Binder design against TsaE from Lentisphaerota

The target was TsaE from Lentisphaerota, a protein involved in making the tRNA modification threonylcarbamoyladenosine. The sequence used may represent one domain of it.

Target sequence: MASQIPFGSVVALHGNLGAGKTVFARGFARGLGVSQVVSSPTFTLVQEYPLKNNKWLYHLDMYRIDNYRAALAFGVDEYFEDKDAVVLVEWAERVAEILPENLFIVNIRRIEDDTREITVEHPAP

The site comprised an exposed strand edge, the helix beside it and nearby loops. The binder was a 65-residue minibinder.

Starting design: MSEIEAESDGGRLKFRLDAELIEALIALLVQAGFANMVNPRVFRRMQEELEEAEERLRRERRRRQ

Modelled complex:
Amino acid sequence: MASQIPFGSVVALHGNLGAGKTVFARGFARGLGVSQVVSSPTFTLVQEYPLKNNKWLYHLDMYRIDNYRAALAFGVDEYFEDKDAVVLVEWAERVAEILPENLFIVNIRRIEDDTREITVEHPAP
Amino acid sequence: MSEIEAESDGGRLKFRLDAELIEALIALLVQAGFANMVNPRVFRRMQEELEEAEERLRRERRRRQ
């Protein structure tokens, strides 16, 4: 519990369509205690999930964002700065210019029909 | 045989697994903390729990047939 992902952290999630990002997001939210149905918010950009102790999970999907300036117009950077939240960002490369230093990087890659490869990189000490 | 492969190398974790196990894997990683995966005991415990989840999935698949 105390050694989980620290609030204020951002997780950048990469992978092609169909690689498993939504399934990842469901597991991520479930691990944080979310019981709600979780799906990628591709058209709405952001879905917010309340957690215990007035904390939040913000699930962002930047697939439809043209560039980081469009993301700023939507206030996306404010989600990254919230110290009471963990942020999961799909298609994070679309907003690379505004991502924080404390970034976890996840890649999901299809190896075969039913097999996936997942890599998780956290900030280097 | 479907197996979970897991590696830990400094600040990097790598897993290969059946797509149906992704949700369980990630839930376990979040609960244990990604940064804690550099600890071999925490990493091994997570592997054991994933292997149990894989066995349950195999049993469920057989029962559906």
């Amino acid at each position: 519990m105390a050694s989980q992902i620290p609030f204020g952290s951002v997780v950048a999630l990469h992978g092609n369509l169909g690689a498993g990002k939504t399934v990842f997001a469901r597991g991520f939210a479930r691990g944080l205690g979310v019981s709600q149905v979780v799906s990628s918010p591709t058209f709405t950009l952001v879905q917010e999930y309340p957690l215990k102790n007035n904390k939040w999970l913000y699930h962002l999907d930047m697939y439809r964002i043209d560039n980081y300036r469009a993301a700023l117009a939507f206030g996306v950077d404010e989600y990254f700065e919230d110290k009471d939240a963990v942020v999961l960002v799909e298609w994070a490369e679309r907003v690379a210019e505004i991502l924080p230093e404390n970034l976890f990087i996840v890649n999901i890659r299809r190896i075969e029909d039913d097999t996936r490869e997942i890599t998780v990189e956290h900030p280097a000490p | 045989m479907s197996e979970i492969e897991a590696e830990s190398d400094g600040g990097r974790l790598k897993f290969r697994l059946d797509a149906e196990l992704i949700e369980a894997l990630i839930a376990l990683l979040v609960q244990a903390g990604f940064a804690n995966m550099v600890n071999p005991r925490v990493f091994r415990r997570m592997q054991e729990e994933l292997e149990e989840a894989e066995e349950r999935l195999r049993r469920e698949r057989r029962r559906r047939q």

Binder residues 12 to 17 formed a strand, with L13, F15 and L17 making backbone hydrogen bonds to target V120, I118 and R116, respectively. A binder helix carrying I22, E23, I26, A27 and V30 lay against target residues 23 to 32, and the loop after it brought F34 to target I5, F104 and V120.

Every structure and effect on binding described here came from a computational model's assessment of the interface, not from measurement. Each mutant was made from, and compared with, the working design, meaning the highest-ranked sequence up to that point.

Mutant 1. L17Y ranked much lower than the starting design. The binder's L17, at the end of the paired strand, had hydrogen-bonded to the backbone of target R116 and rested against I118. With tyrosine, the model could not place the binder reliably. A large ring with a polar tip may have been hard to accommodate beside the nonpolar I118.

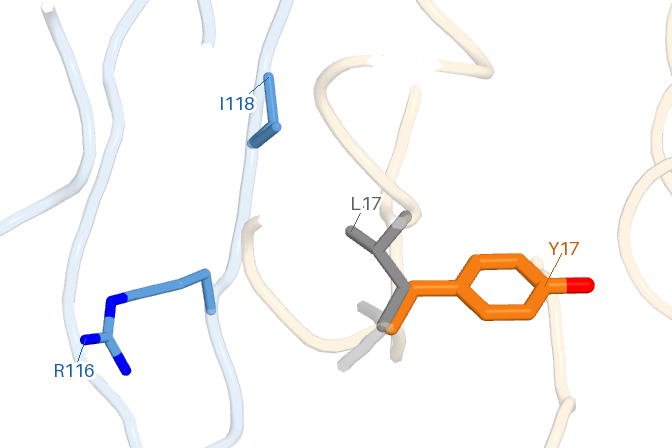
L17Y laid onto the earlier design's pose near target R116 and I118, with the old side chain gray, the new one orange and target residues blue. Throughout, dashed lines are the polar contacts of just the one model drawn; a bond that most other predictions lack is treated as absent in the text.

Mutant 2. A27F left predicted affinity essentially unchanged and was not kept. In the binder helix, alanine had touched target G27 and R30, whereas phenylalanine reached R30 and G31. Binder R12 gained a salt bridge to target E121, while binder E23 lost its packing against target G27 and R30. The position apparently had room for a ring but drew no net benefit from it.

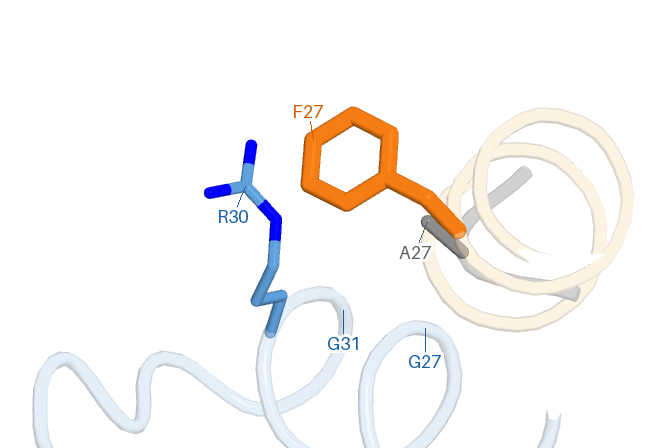
A27F with target G27, R30 and G31.

Mutant 3. With L17T, predicted affinity was lower. Threonine preserved the strand's backbone hydrogen bond to target R116 but no longer reached I118, and a new contact between binder M37 and target V120 did not compensate. A short, partly polar side chain probably covered this nonpolar spot less well than leucine.

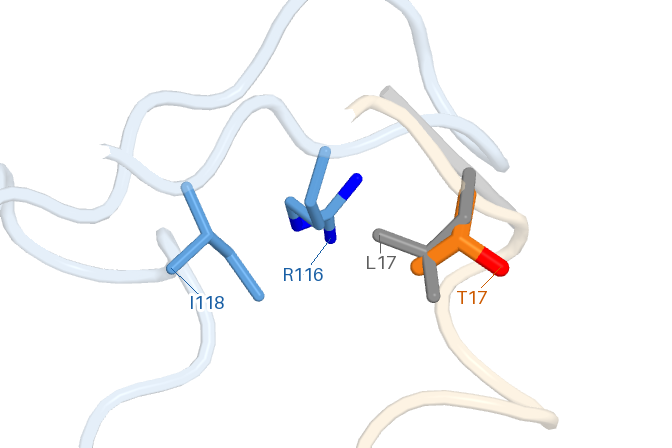
L17T with target R116 and I118.

Mutant 4. L13K ranked far lower. The binder's L13 had paired with target V120 through the backbone, and the lysine mutant had no dependable binding arrangement. Although leucine's side chain made no steady target contact, it may have supported the strand from a nonpolar environment where a charge was costly.

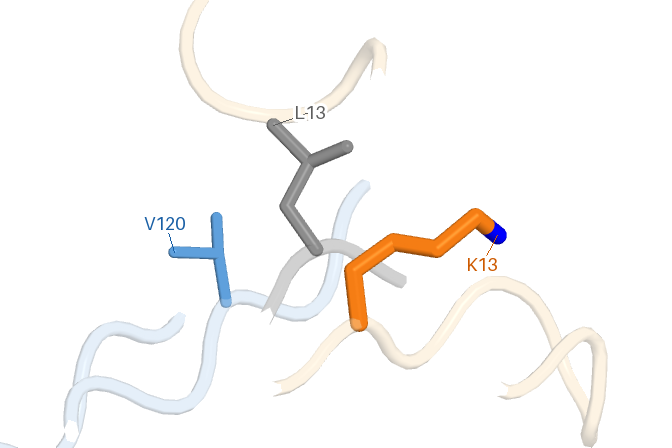
L13K with target V120.

Mutant 5. Predicted affinity was lower for F15Y. This residue, in the middle of the binder strand, kept its backbone hydrogen bond to target I118. Binder R12, F34 and M37 even gained contacts with target E121, V11 and V120, respectively, so the contacts did not explain the decline. The added hydroxyl may have been unfavorable in a sheltered position.

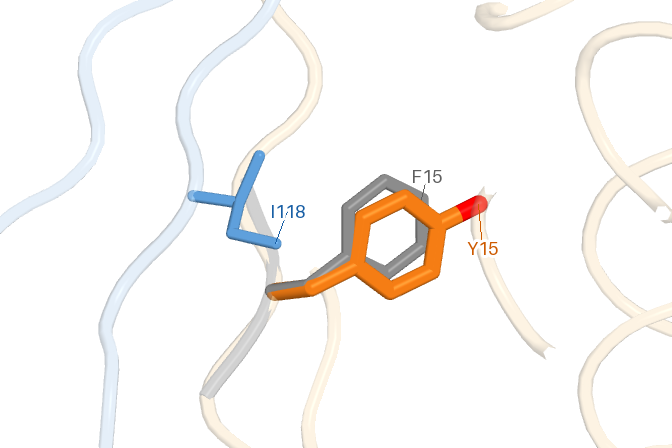
F15Y with target I118.

Mutant 6. F15Q gave a much lower predicted affinity. Where phenylalanine had held the binder strand against the backbone of target I118, glutamine left the binder's placement uncertain. Together with the tyrosine result, this suggested that position 15 needed a nonpolar side chain, perhaps to stabilize the binder itself.

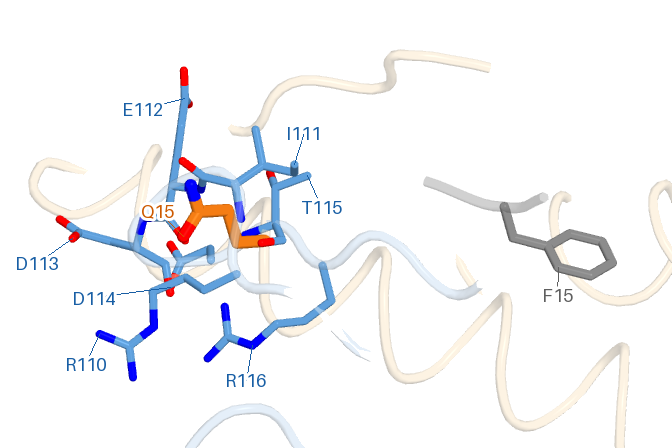
F15Q laid onto the earlier design's pose, with target R110 through R116.

Mutant 7. I22Y ranked well below the working design. Near the start of the binder helix, I22 had fitted among target V23, F24, R116 and I118. Tyrosine kept V23 and I118 and hydrogen-bonded to the backbone of target G20, but lost F24 and R116. On the binder strand, L17 also lost contact with target I118. The ring was probably too large for the junction between helix and strand, despite its new hydrogen bond.

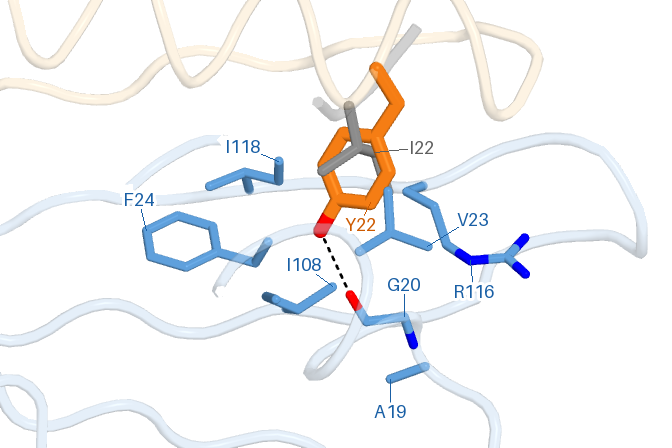
I22Y with target A19, G20, V23, F24, I108, R116 and I118.

Mutant 8. R16D lowered predicted affinity sharply. The arginine on the binder strand had formed a salt bridge with target E117, although it also lay near the positive R109. The aspartate mutant could not be positioned with confidence. Reversing the charge presumably replaced attraction to E117 with repulsion, and aspartate is also poorly suited to strands.

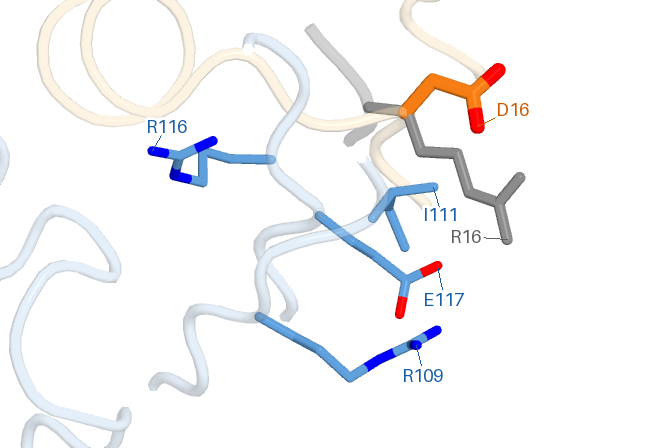
R16D laid onto the earlier design's pose, with target R109, I111, R116 and E117.

Mutant 9. For L13G, predicted affinity was far lower. The model no longer settled on a complex, leaving the binder strand's pairing with target V120 in doubt. Glycine introduced no charge, so the likely costs were the missing nonpolar side chain and a more flexible backbone.

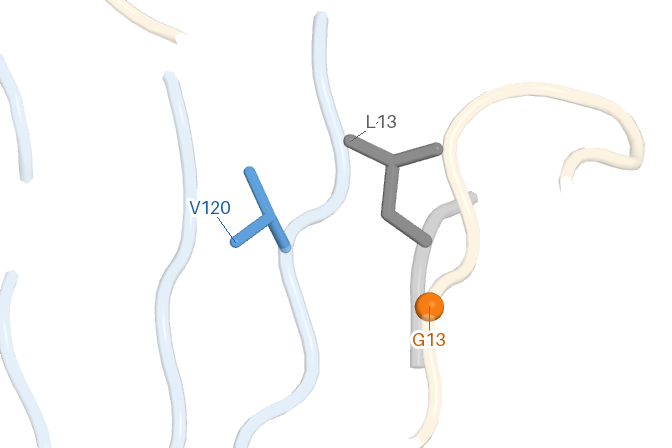
L13G laid onto the earlier design's pose, with target V120.

Mutant 10. L13E also ranked much lower. In place of leucine's backbone pairing with target V120, there was again no trustworthy bound structure. Both charges had now fared as poorly as glycine at binder position 13, which pointed to the loss of hydrophobic bulk as the common cause.

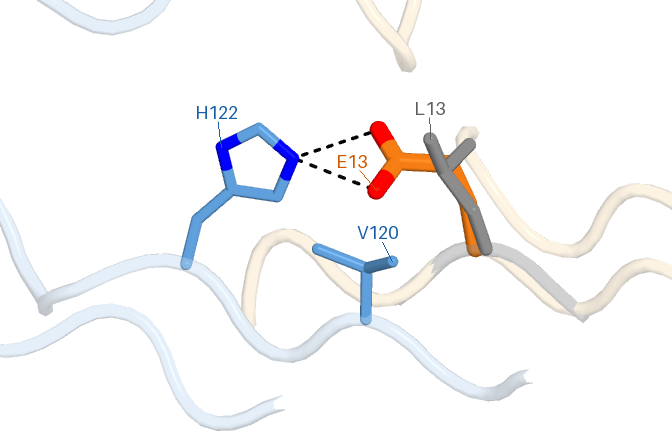
L13E with target V120 and H122.

Mutant 11. N36H ranked higher and became the working design. In the binder loop, N36 had hydrogen-bonded to the backbone of target S3, whereas histidine made no consistent target contact. Binder M37 came to rest against target V120, so the loop may have shifted favorably. However, that contact had also appeared in lower-ranked mutants and could not by itself explain the gain.

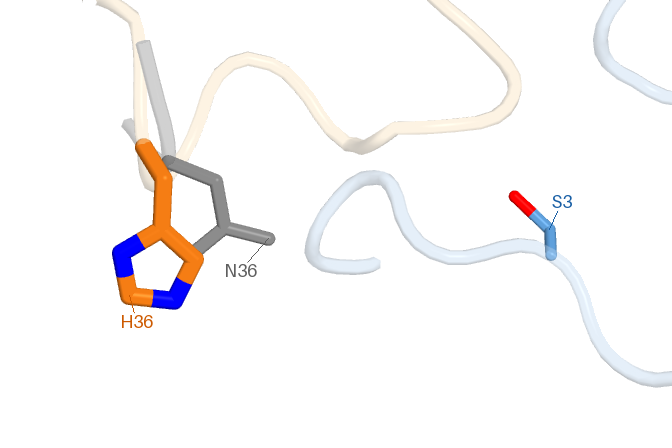
N36H with target S3.

Mutant 12. Predicted affinity was lower with L13V. Valine maintained the binder strand's backbone hydrogen bond to target V120 and added a side-chain contact with it, so the contacts gave no reason for the drop. Being nonpolar, it may have preserved the pairing better than lysine, glycine or glutamate while filling less space than leucine.

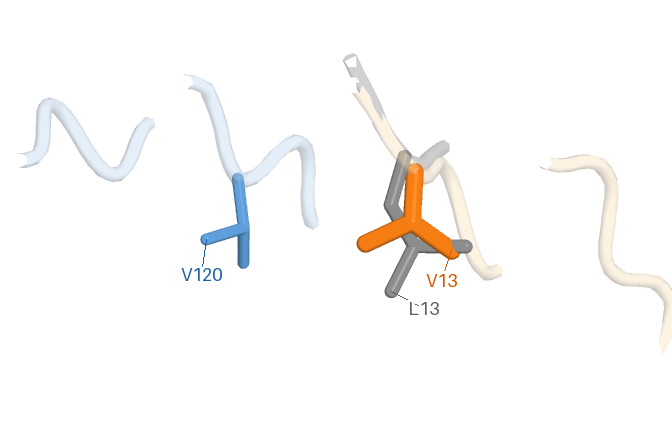
L13V with target V120.

Mutant 13. I26A gave a much higher predicted affinity and was carried forward with N36H. Alanine touched the same target helix residues as isoleucine had: F24, G27 and F28. Elsewhere, binder L25 reached target I118, and binder K14 gained a salt bridge to E117 and contact with T119. Binder G11 lost its backbone hydrogen bond to target H122, and binder R12 and A27 lost contact with target T119 and G27, respectively. The smaller side chain plausibly let the binder helix seat better over the target's glycine and flanking rings.

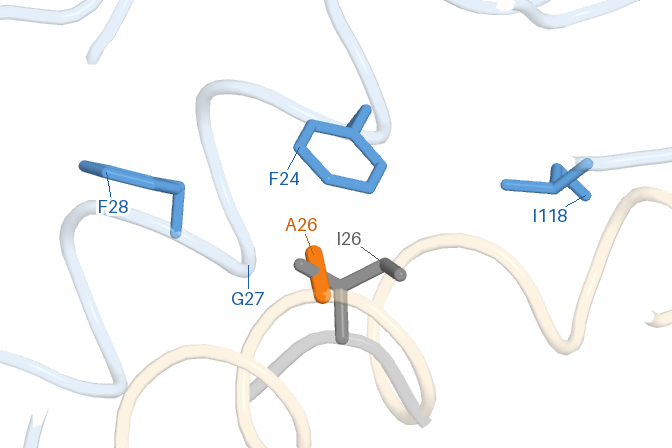
I26A with target F24, G27, F28 and I118.

Mutant 14. I22V ranked about level with the working design, which retained isoleucine. Valine kept this binder helix position's contacts with target V23, F24 and R116 and also touched I118. In contrast to tyrosine, a slightly smaller branched side chain seemed to fit the junction equally well.

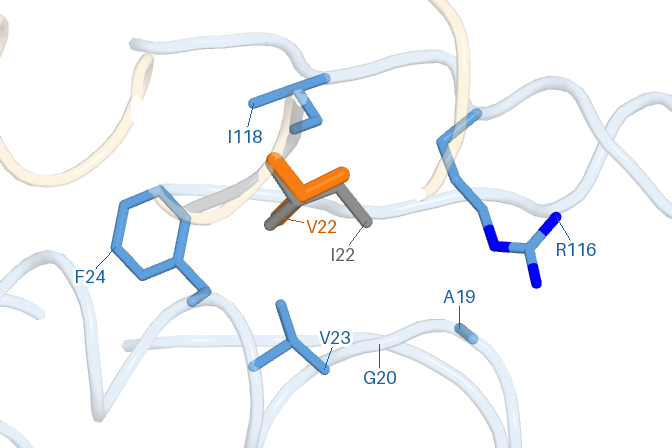
I22V with target A19, G20, V23, F24, R116 and I118.

Mutant 15. A35E ranked far lower. In the binder loop, alanine had only grazed target S3 and Q4, and glutamate merely brushed target A2. Binder E23 lost its packing against target R30, while binder L13 gained contact with V120. These small shifts did not account for so large a drop, though a charged side chain may have disturbed the loop next to F34.

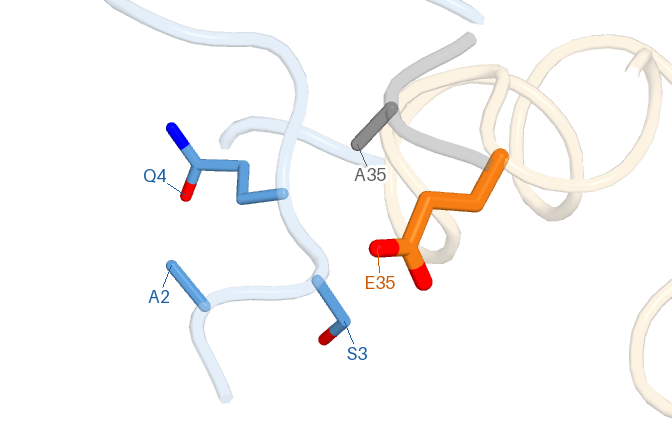
A35E with target A2, S3 and Q4.

Mutant 16. F15Y, now combined with N36H and I26A, had a much lower predicted affinity than the working design. The strand's backbone hydrogen bond to target I118 persisted, and binder G11 and G33 formed new ones to target H122 and S3, but binder F34 lost contact with target V11. An unfavorable hydroxyl remained a plausible explanation, since tyrosine had been detrimental in both backgrounds.

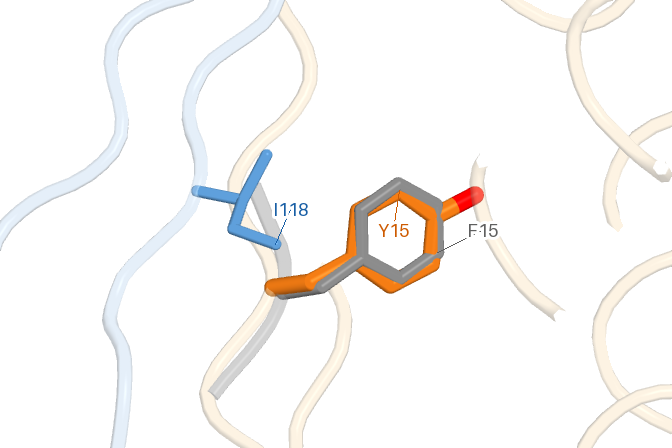
F15Y with target I118.

Mutant 17. With L17F, predicted affinity was far lower. Leucine in the working design made only its backbone hydrogen bond to target R116. Phenylalanine kept that bond and added contacts with R116 and I118, while binder A35 reached target S3. These extra contacts offered no explanation, but the similar result with tyrosine suggested that a ring crowded this end of the binder strand.

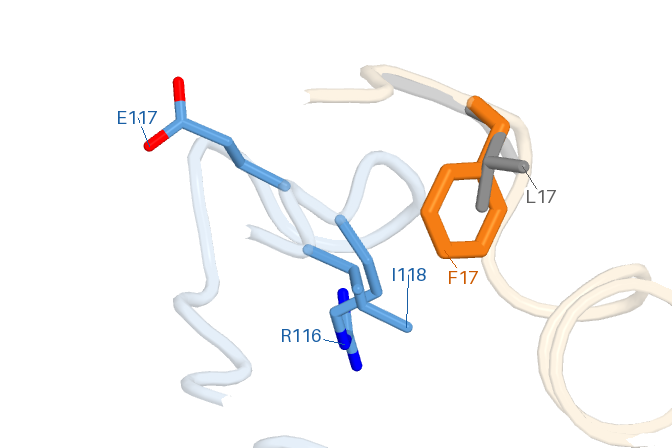
L17F with target R116, E117 and I118.

Mutant 18. M37I ranked lower. From the binder loop, methionine had lain against target F104, V120 and E121, and isoleucine lost F104. Binder A35 gained contact with target S3, but binder R12 lost its salt bridge to target E121 and binder E23 its packing against target R30. The shorter, branched side chain probably lacked methionine's reach into this hydrophobic patch.

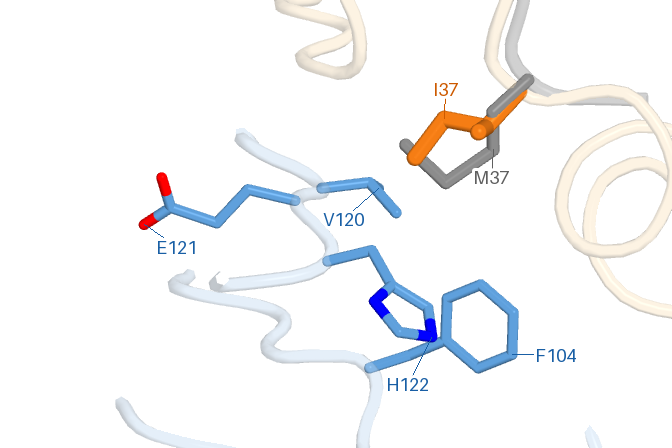
M37I with target F104, V120, E121 and H122.

The best design overall was mutant 13, which carried N36H and I26A. It ranked far higher than the starting design, and its interface was predicted with confidence.

Final design: MSEIEAESDGGRLKFRLDAELIEALAALLVQAGFAHMVNPRVFRRMQEELEEAEERLRRERRRRQ

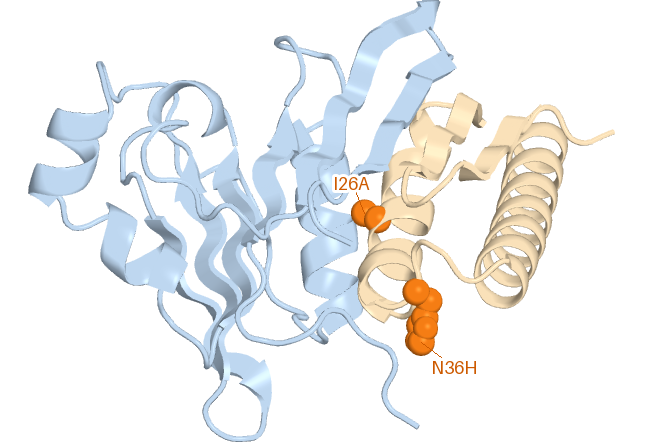
The whole final complex, with the target pale blue, the binder pale orange and side chains that differ from the start as orange spheres.

The predictions favored a binder strand paired with target V120, I118 and R116 through L13, F15 and L17. These positions did best with their original nonpolar side chains, even without steady side-chain contact with the target. On the strand's other face, binder R12, K14 and R16 supplied positive charges for target E121 and E117, although only R16 was tested directly.

Against the target helix, the predictions favored a small side chain, alanine, at binder position 26 and isoleucine or valine at 22, while 27 accepted alanine or phenylalanine. Binder L25, L29 and V30 added nonpolar contacts and E23 formed salt bridges with target R26 and R30, but none of these was varied. In the binder loop, F34, also unvaried, and the long, flexible M37 covered the hydrophobic patch around target F104 and V120, and histidine was preferred to asparagine at 36.

The changes to avoid in the binder, according to the predictions, were charged or smaller residues at 13, polar groups at 15, rings or threonine at 17, tyrosine at 22, acidic residues at 16 or 35, and isoleucine at 37.